Side-chain replacements in a minibinder against UPF0147 protein NCAV_0890

The target is the archaeal UPF0147 protein NCAV_0890.

Target sequence: MVISLASRRQQEKQEKERENKEKILKAVSILMSVADNTMTPKQVRQSIKDIINNLKDEKIDAGVRAANAISMLDELTQSPNVPSHMRVTLWQVVSVLESIRT

Starting binder sequence: SLEAIFQKYGIFLQEYFEENIGTITEEELNALFKEKMQEAIDEAIAQGVPPEEAERILKRIFGRMQRAQILELDAVKAAQ

Modelled complex:
Amino acid sequence: MVISLASRRQQEKQEKERENKEKILKAVSILMSVADNTMTPKQVRQSIKDIINNLKDEKIDAGVRAANAISMLDELTQSPNVPSHMRVTLWQVVSVLESIRT
Amino acid sequence: SLEAIFQKYGIFLQEYFEENIGTITEEELNALFKEKMQEAIDEAIAQGVPPEEAERILKRIFGRMQRAQILELDAVKAAQ
């Protein structure tokens, strides 16, 4: 029983780490699409690049990266410089990041 | 997927708000969000999303969007 419990916990940890990595990659992919759009205002594009860099920093726990990115996205979506349809896309990124479990 | 579902309903809500910001009341906006959020949750559950996950995540995201639109509506009213 002890060995079985430890083995199951290791499998669950590895599964969660894989799922979180996939979710972060999805969030980054969406954000890169917004940043590559020529219609994206310069200051919004820079903020998005900063969020992407935070999400890619694998030295930091995935849950911490997600929480920081959500905070940065909350600030960005309140900016009057963000076009309306872009806000919806940024909230979509928040929804992906909110699904990350620790 | 939850993000695809939110995108569909979120685009509708944003376009409706932009088209009606001059006439919509806060009460009407809140009622619309309640209706569309429930539709999104039901669709997510129908697609196989666990009900607890669908409700928790969609309520949080629609809540963020709703708060942003209320703040924008208040700002427009104050400028009049």

All structures described here, and all gains, losses and ties in binding, are computed estimates rather than measurements.

Candidate 1. The replacement p.Ile61Ala, when placed in the starting binder, shifts predicted binding unfavorably. Ile61, in the binder's third helix, rests against target Val94 and Ser95, whereas the alanine variant cannot be placed reliably on the target. A lone methyl group is probably too small to fill this space. The starting binder remains the working design.

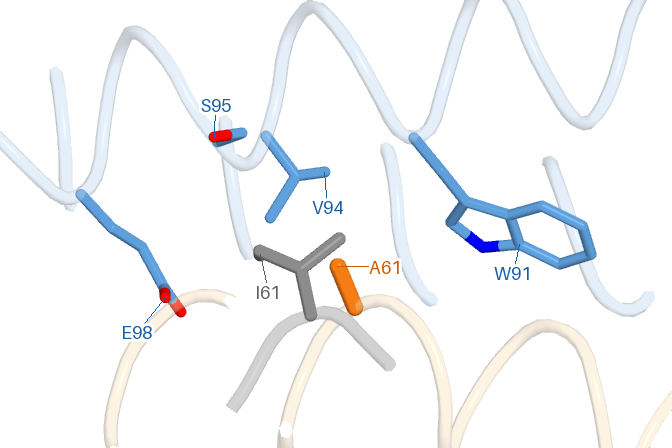
The p.Ile61Ala site, with the old side chain in gray, the new one in orange, and target Trp91, Val94, Ser95 and Glu98 in blue. These views use one predicted model apiece and draw its polar contacts as dashes; some don't hold up in repeat predictions, and the text doesn't count them.

Candidate 2. The p.Ile61Leu variant is predicted to bind about as tightly as the working design. Leucine matches isoleucine in size and hydrophobicity, which may be why it keeps the contacts with target Val94 and Ser95. Elsewhere, packing is lost between binder Glu3 and target Lys26 and between binder Ile57 and target Ser99, at no evident net cost. The replacement is not adopted.

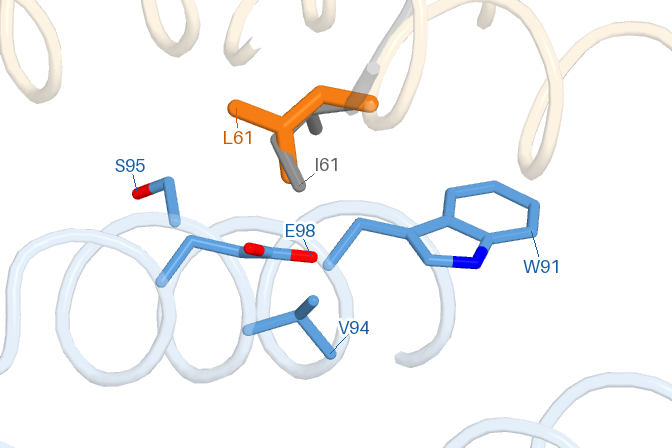
Replacement p.Ile61Leu beside target Trp91, Val94, Ser95 and Glu98.

Candidate 3. If p.Phe6Tyr is made, the binder is expected to bind worse. Phe6, in the binder's first helix, lies against target Trp91 and Gln92; with tyrosine, the arrangement of the complex becomes uncertain. The added hydroxyl may lack either room or a hydrogen-bonding partner. Phenylalanine stays.

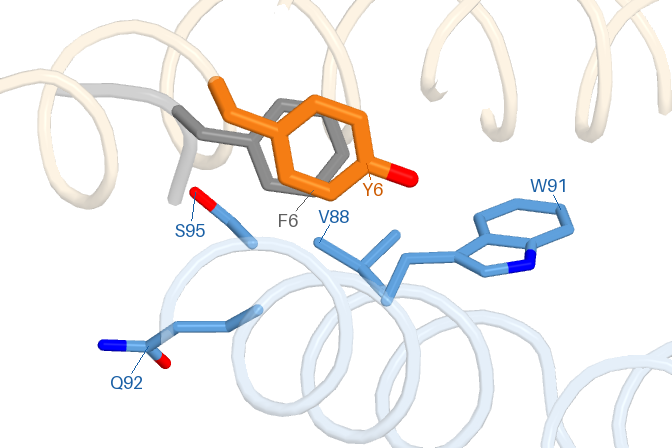
Replacement p.Phe6Tyr with target Val88, Trp91, Gln92 and Ser95.

Candidate 4. Engineered into the working design, p.Phe6Arg loosens modelled binding. The ring that meets target Trp91 and Gln92 gives way to a long, positively charged side chain, and no dependable binding geometry emerges. The cost of partly burying a charge is a plausible cause, and the candidate is set aside.

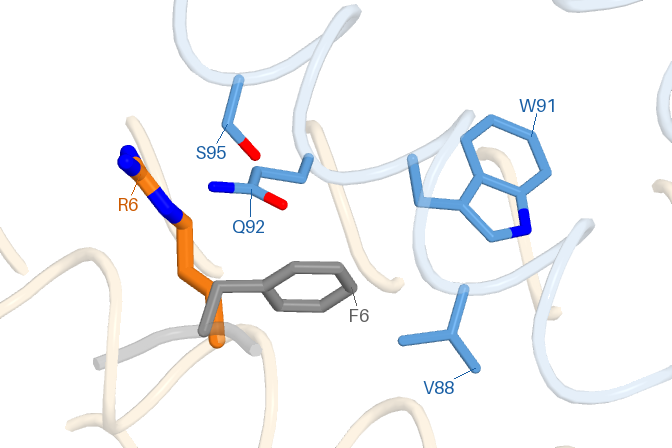
Replacement p.Phe6Arg near target Val88, Trp91, Gln92 and Ser95.

Candidate 5. The effect of p.Phe6Glu on computed affinity is detrimental. The model is too uncertain to show what succeeds phenylalanine's contacts with target Trp91 and Gln92. Since both charges now fare poorly, the site seems to prefer a nonpolar group. The working design is unchanged.

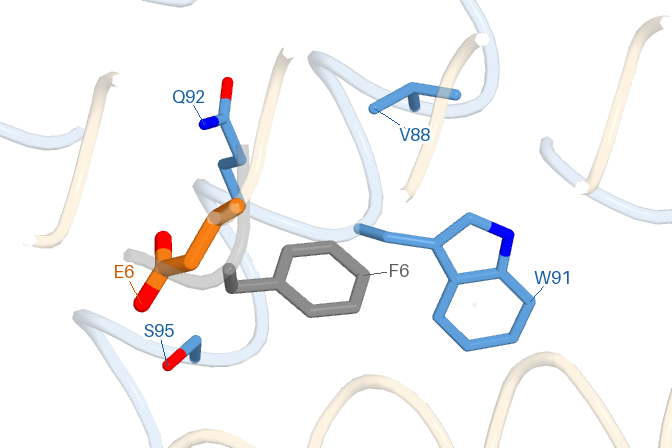
Replacement p.Phe6Glu alongside target Val88, Trp91, Gln92 and Ser95.

Candidate 6. The verdict on p.Phe6Leu, p.Arg56Gln and p.Ile61Trp together is reduced predicted binding. Beforehand, binder Phe6 touches target Trp91 and Gln92, binder Ile61 touches target Val94 and Ser95, and binder Arg56, in the third helix, has no lasting partner. Afterward, the binder's position is unresolved. Tryptophan may crowd its site, or leucine may cover less surface than phenylalanine, but the effects cannot be separated. None of the three is kept.

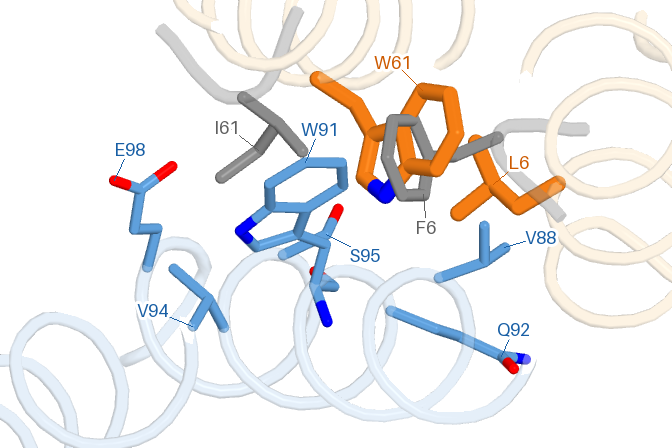
Replacements p.Ile61Trp and p.Phe6Leu with target Val88, Trp91, Gln92, Val94, Ser95 and Glu98.

Candidate 7. Placed in the working design, p.Gln66Arg leaves predicted binding about where it was. Neither glutamine nor arginine at this third-helix position holds a contact with the target, so the added charge presumably has little to act on. The binder retains Gln66.

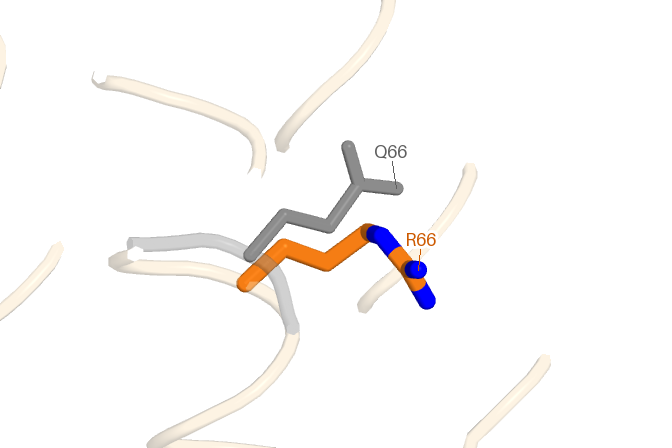
Replacement p.Gln66Arg, with no target residue near enough to draw.

Candidate 8. The complex with the p.Met65Thr variant is modelled as less tight than that with the working design. Met65 reaches from the binder's third helix to target Trp91, while the threonine variant yields no trustworthy complex. Short, polar and branched near the backbone, threonine probably cannot cover the indole ring as flexible methionine does. Methionine stays.

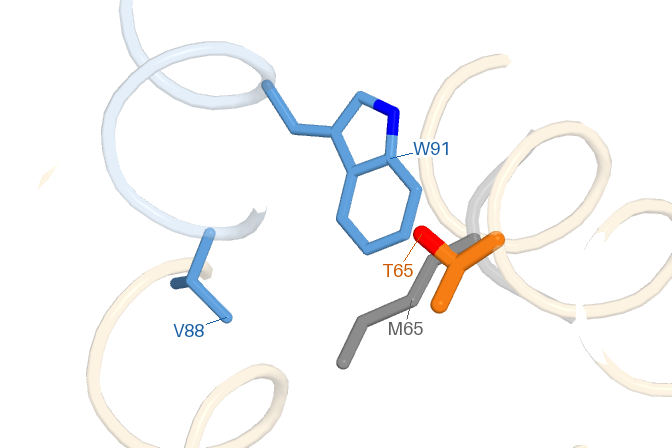
Replacement p.Met65Thr beside target Val88 and Trp91.

Candidate 9. If p.Ile61Pro is made, the binder is expected to bind about equally well. Proline keeps the contact with target Ser95 but not Val94, and binder Gln7 and Ile57 lose their packing against target Gln92 and Ser99, respectively. The contacts do not explain this tolerance of a residue that usually strains helices, though its ring may supply bulk that alanine lacks. The working design keeps isoleucine.

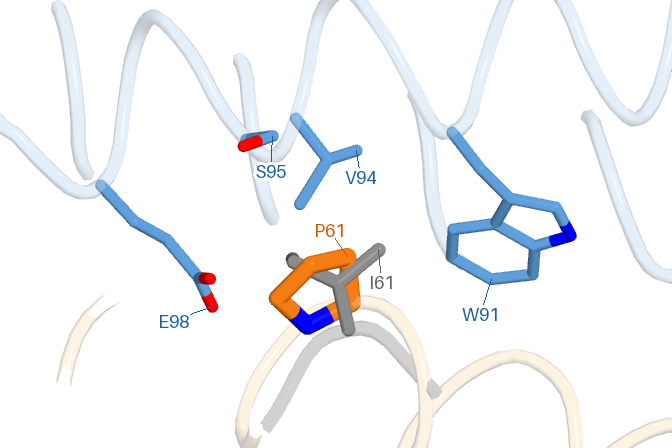
Replacement p.Ile61Pro with target Trp91, Val94, Ser95 and Glu98.

Candidate 10. Introduced into the working design, p.Phe6Asp loosens predicted binding. No reliable contacts can be assigned in place of those phenylalanine makes with target Trp91 and Gln92. Aspartate is both short and charged, so it likely combines poor coverage with a high cost of shedding water. It is not carried forward.

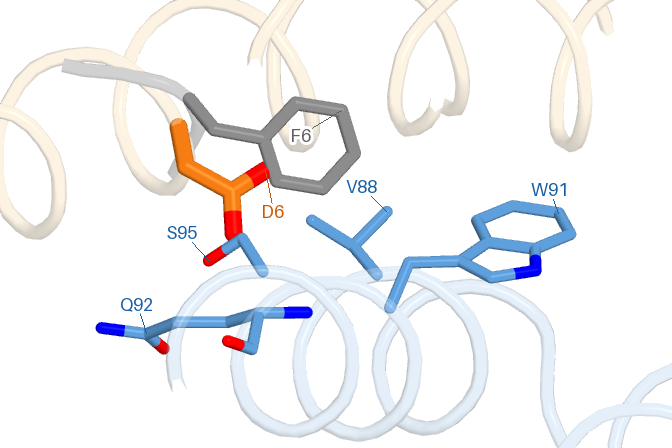
The p.Phe6Asp variant laid onto the working design's pose, with target Val88, Trp91, Gln92 and Ser95.

Candidate 11. The joint effect of p.Phe6Leu, p.Glu15Leu and p.Arg64Lys on computed affinity is detrimental. In the working design's first helix, Phe6 meets target Trp91 and Gln92, and Glu15 only grazes target His85. In its third helix, Arg64 lies against target Asp74 and Val94 and forms salt bridges with Asp74 and Glu98. The variant has no well-defined placement. Lysine may span the two acids less well than arginine's broad guanidinium group, but either leucine could also be responsible. All three replacements are dropped.

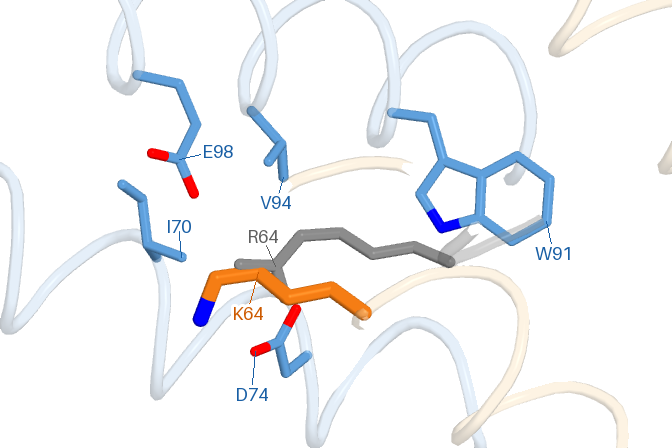
Replacement p.Arg64Lys among target Ile70, Asp74, Trp91, Val94 and Glu98.

Candidate 12. The verdict on p.Phe6Met is essentially unchanged predicted binding. Methionine settles against target Ser95 instead of Trp91 and Gln92. Its acceptance, where tyrosine and the charged residues fare worse, suggests that nonpolar character matters more here than an aromatic ring. With no gain, the binder keeps Phe6.

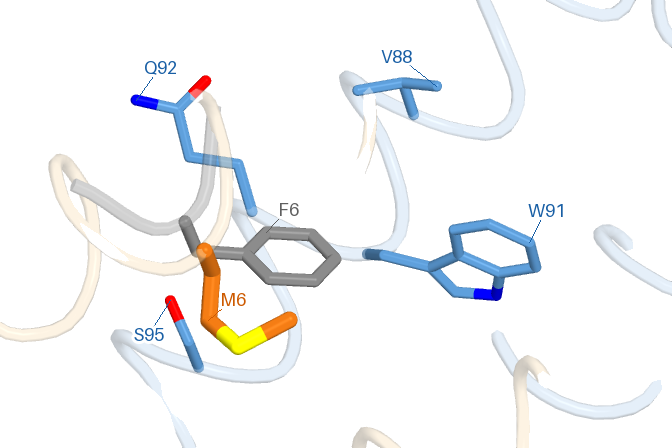
Replacement p.Phe6Met near target Val88, Trp91, Gln92 and Ser95.

Candidate 13. Placed together in the working design, p.Gln7Asn, p.Gly10Met and p.Phe12Tyr shift predicted binding favorably. All lie in the binder's first helix. Where Gly10 scarcely reaches target Val88, methionine lies across Val88, Trp91 and Gln92. Binder Asn7 only brushes target Gln92 and Ser95, whereas glutamine rests firmly on Gln92, and position 12 has no steady partner before or after. Binder Leu71 gains packing against target Gln78, while binder Glu3, Phe6 and Ile57 lose theirs against target Lys26, Gln92 and Ser99, respectively. Methionine plausibly fills an empty hydrophobic space and steadies the helix, but no candidate isolates its contribution. All three replacements enter the working design.

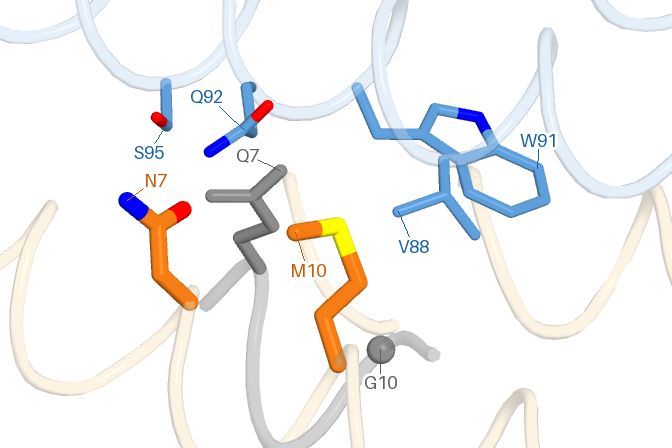
Replacements p.Gly10Met and p.Gln7Asn with target Val88, Trp91, Gln92 and Ser95.

Candidate 14. The p.Leu71Met variant is predicted to bind about as tightly as the new working design. Leu71, late in the binder's third helix, leans on target Gln78, which methionine only skims. Binder Arg60 gains packing against target Glu98 as binder Ala68 loses it against target Trp91, and these shifts may offset one another. Leucine is retained.

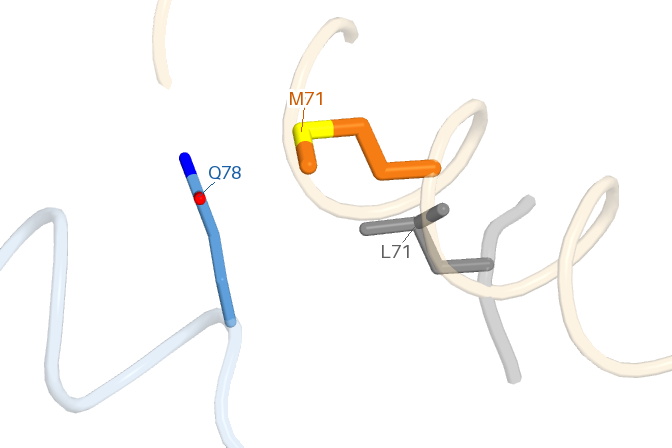
Replacement p.Leu71Met beside target Gln78.

Candidate 15. If p.Ile61Leu is made now, the binder is expected to bind far better. In this background isoleucine contacts target Ser95 and Glu98; leucine keeps both and also reaches Val94, although binder Arg64 loses its salt bridge to target Asp74. The same replacement is neutral in candidate 2, where isoleucine already touches target Val94. The first-helix changes may have reseated the binder so that leucine, which branches farther from the backbone, fits better. Leu61 joins the working design.

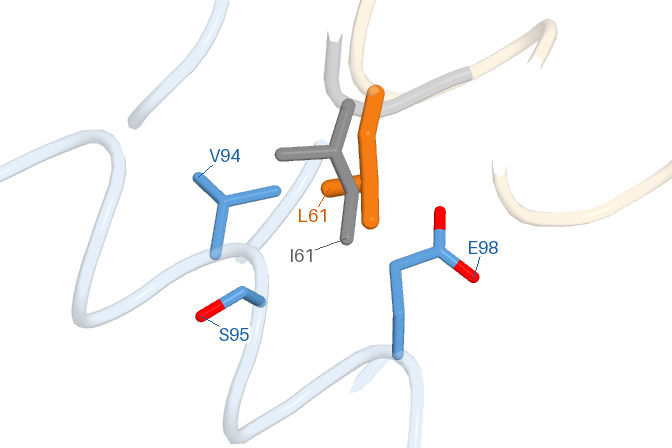
Replacement p.Ile61Leu with target Val94, Ser95 and Glu98.

Candidate 16. Engineered into the working design, p.Met37Lys loosens modelled binding. Neither residue at this second-helix position engages the target steadily, yet binder Arg64 loses its packing against target Val94. The effect appears indirect, perhaps because a charge disturbs the packing among the binder's own helices. Methionine stays.

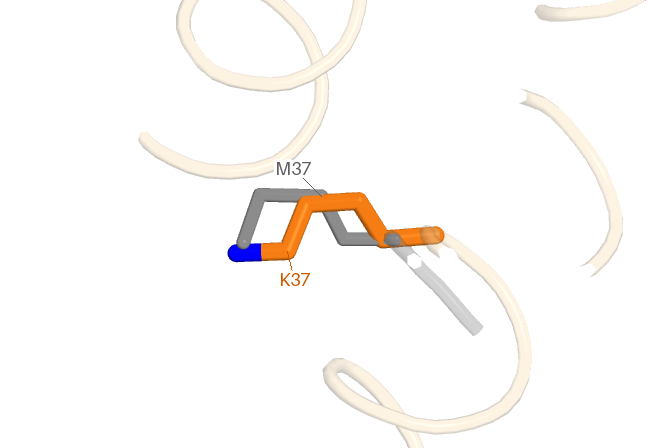
Replacement p.Met37Lys, with no target residue close enough to show.

Candidate 17. The combined effect of p.Met10Gly, p.Ile11Asp and p.Ala68Glu on predicted affinity is strongly detrimental. Binder Met10 covers target Val88, Trp91 and Gln92, its neighbor Ile11 has no persistent target contact, and binder Ala68 meets target Trp91 from the third helix. The variant cannot be positioned with confidence. Glycine removes a packing side chain, aspartate may weaken the first helix, and glutamate may force bulk and charge against the indole, but their shares of the loss are unknown. None is adopted.

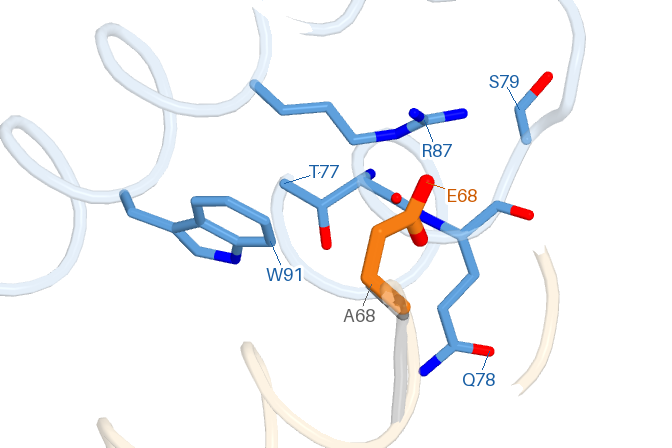
Replacement p.Ala68Glu in the variant laid onto the working design's pose, with target Thr77, Gln78, Ser79, Arg87 and Trp91.

Candidate 18. The verdict on p.Arg56Glu is improved predicted binding. Neither side chain makes a stable contact with the target, so direct contacts do not explain the gain. Reversing the charge may ease repulsion along the binder's arginine-rich third helix or improve longer-range electrostatics with the target. The replacement is kept.

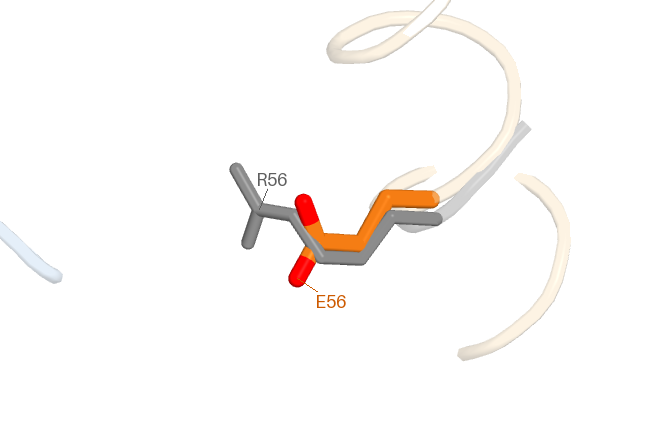
Replacement p.Arg56Glu, with no target residue within drawing range.

Candidate 18 is the best design overall and is predicted to bind far better than the starting binder, with a confidently modelled interface. It carries p.Gln7Asn, p.Gly10Met, p.Phe12Tyr, p.Arg56Glu and p.Ile61Leu.

Final binder sequence: SLEAIFNKYMIYLQEYFEENIGTITEEELNALFKEKMQEAIDEAIAQGVPPEEAEEILKRLFGRMQRAQILELDAVKAAQ

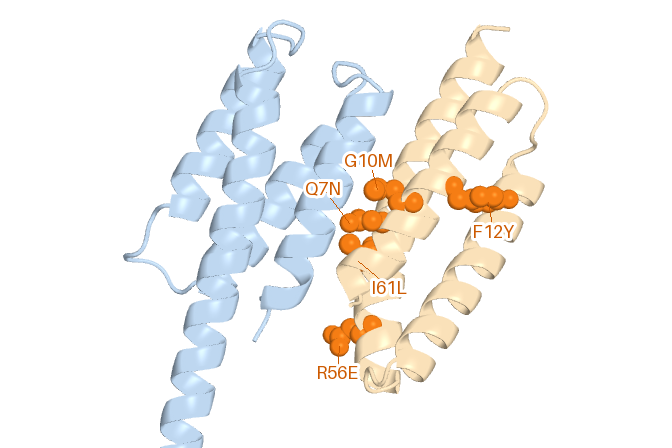
The whole final complex, with the target in pale blue, the binder in pale orange, and side chains that differ from the start as orange spheres.

The predictions favor a binder whose first and third helices surround target Trp91 with nonpolar side chains. Binder Phe6, Met10, Met65 and Ala68 all touch that residue, and Met10 extends the coverage to target Val88 and Gln92. Position 6 accepts phenylalanine or methionine, while the support for Met10 and a small residue at 68 comes from contacts and grouped replacements only. At position 61, leucine is favored against target Val94, Ser95 and Glu98, but its advantage appears only once the first-helix replacements are present.

Around this center, the favored design pairs opposite charges. Binder Glu3 forms a salt bridge with target Lys26, binder Arg60 and Arg64 with target Glu98, binder Arg67 with target Asp74, and binder Glu72 with target Arg87. Binder Asn7 adds a hydrogen bond to target Ser95. The match is imperfect, since binder Arg60 and Arg64 also lie near the like charge of target Arg101. Outside the contact surface, glutamate is preferred to arginine at binder position 56.

The predictions disfavor tyrosine or a charged residue at binder position 6, alanine at 61, threonine at 65 and lysine at 37. Above all, they argue against thinning the nonpolar cover over target Trp91 or introducing charge into it.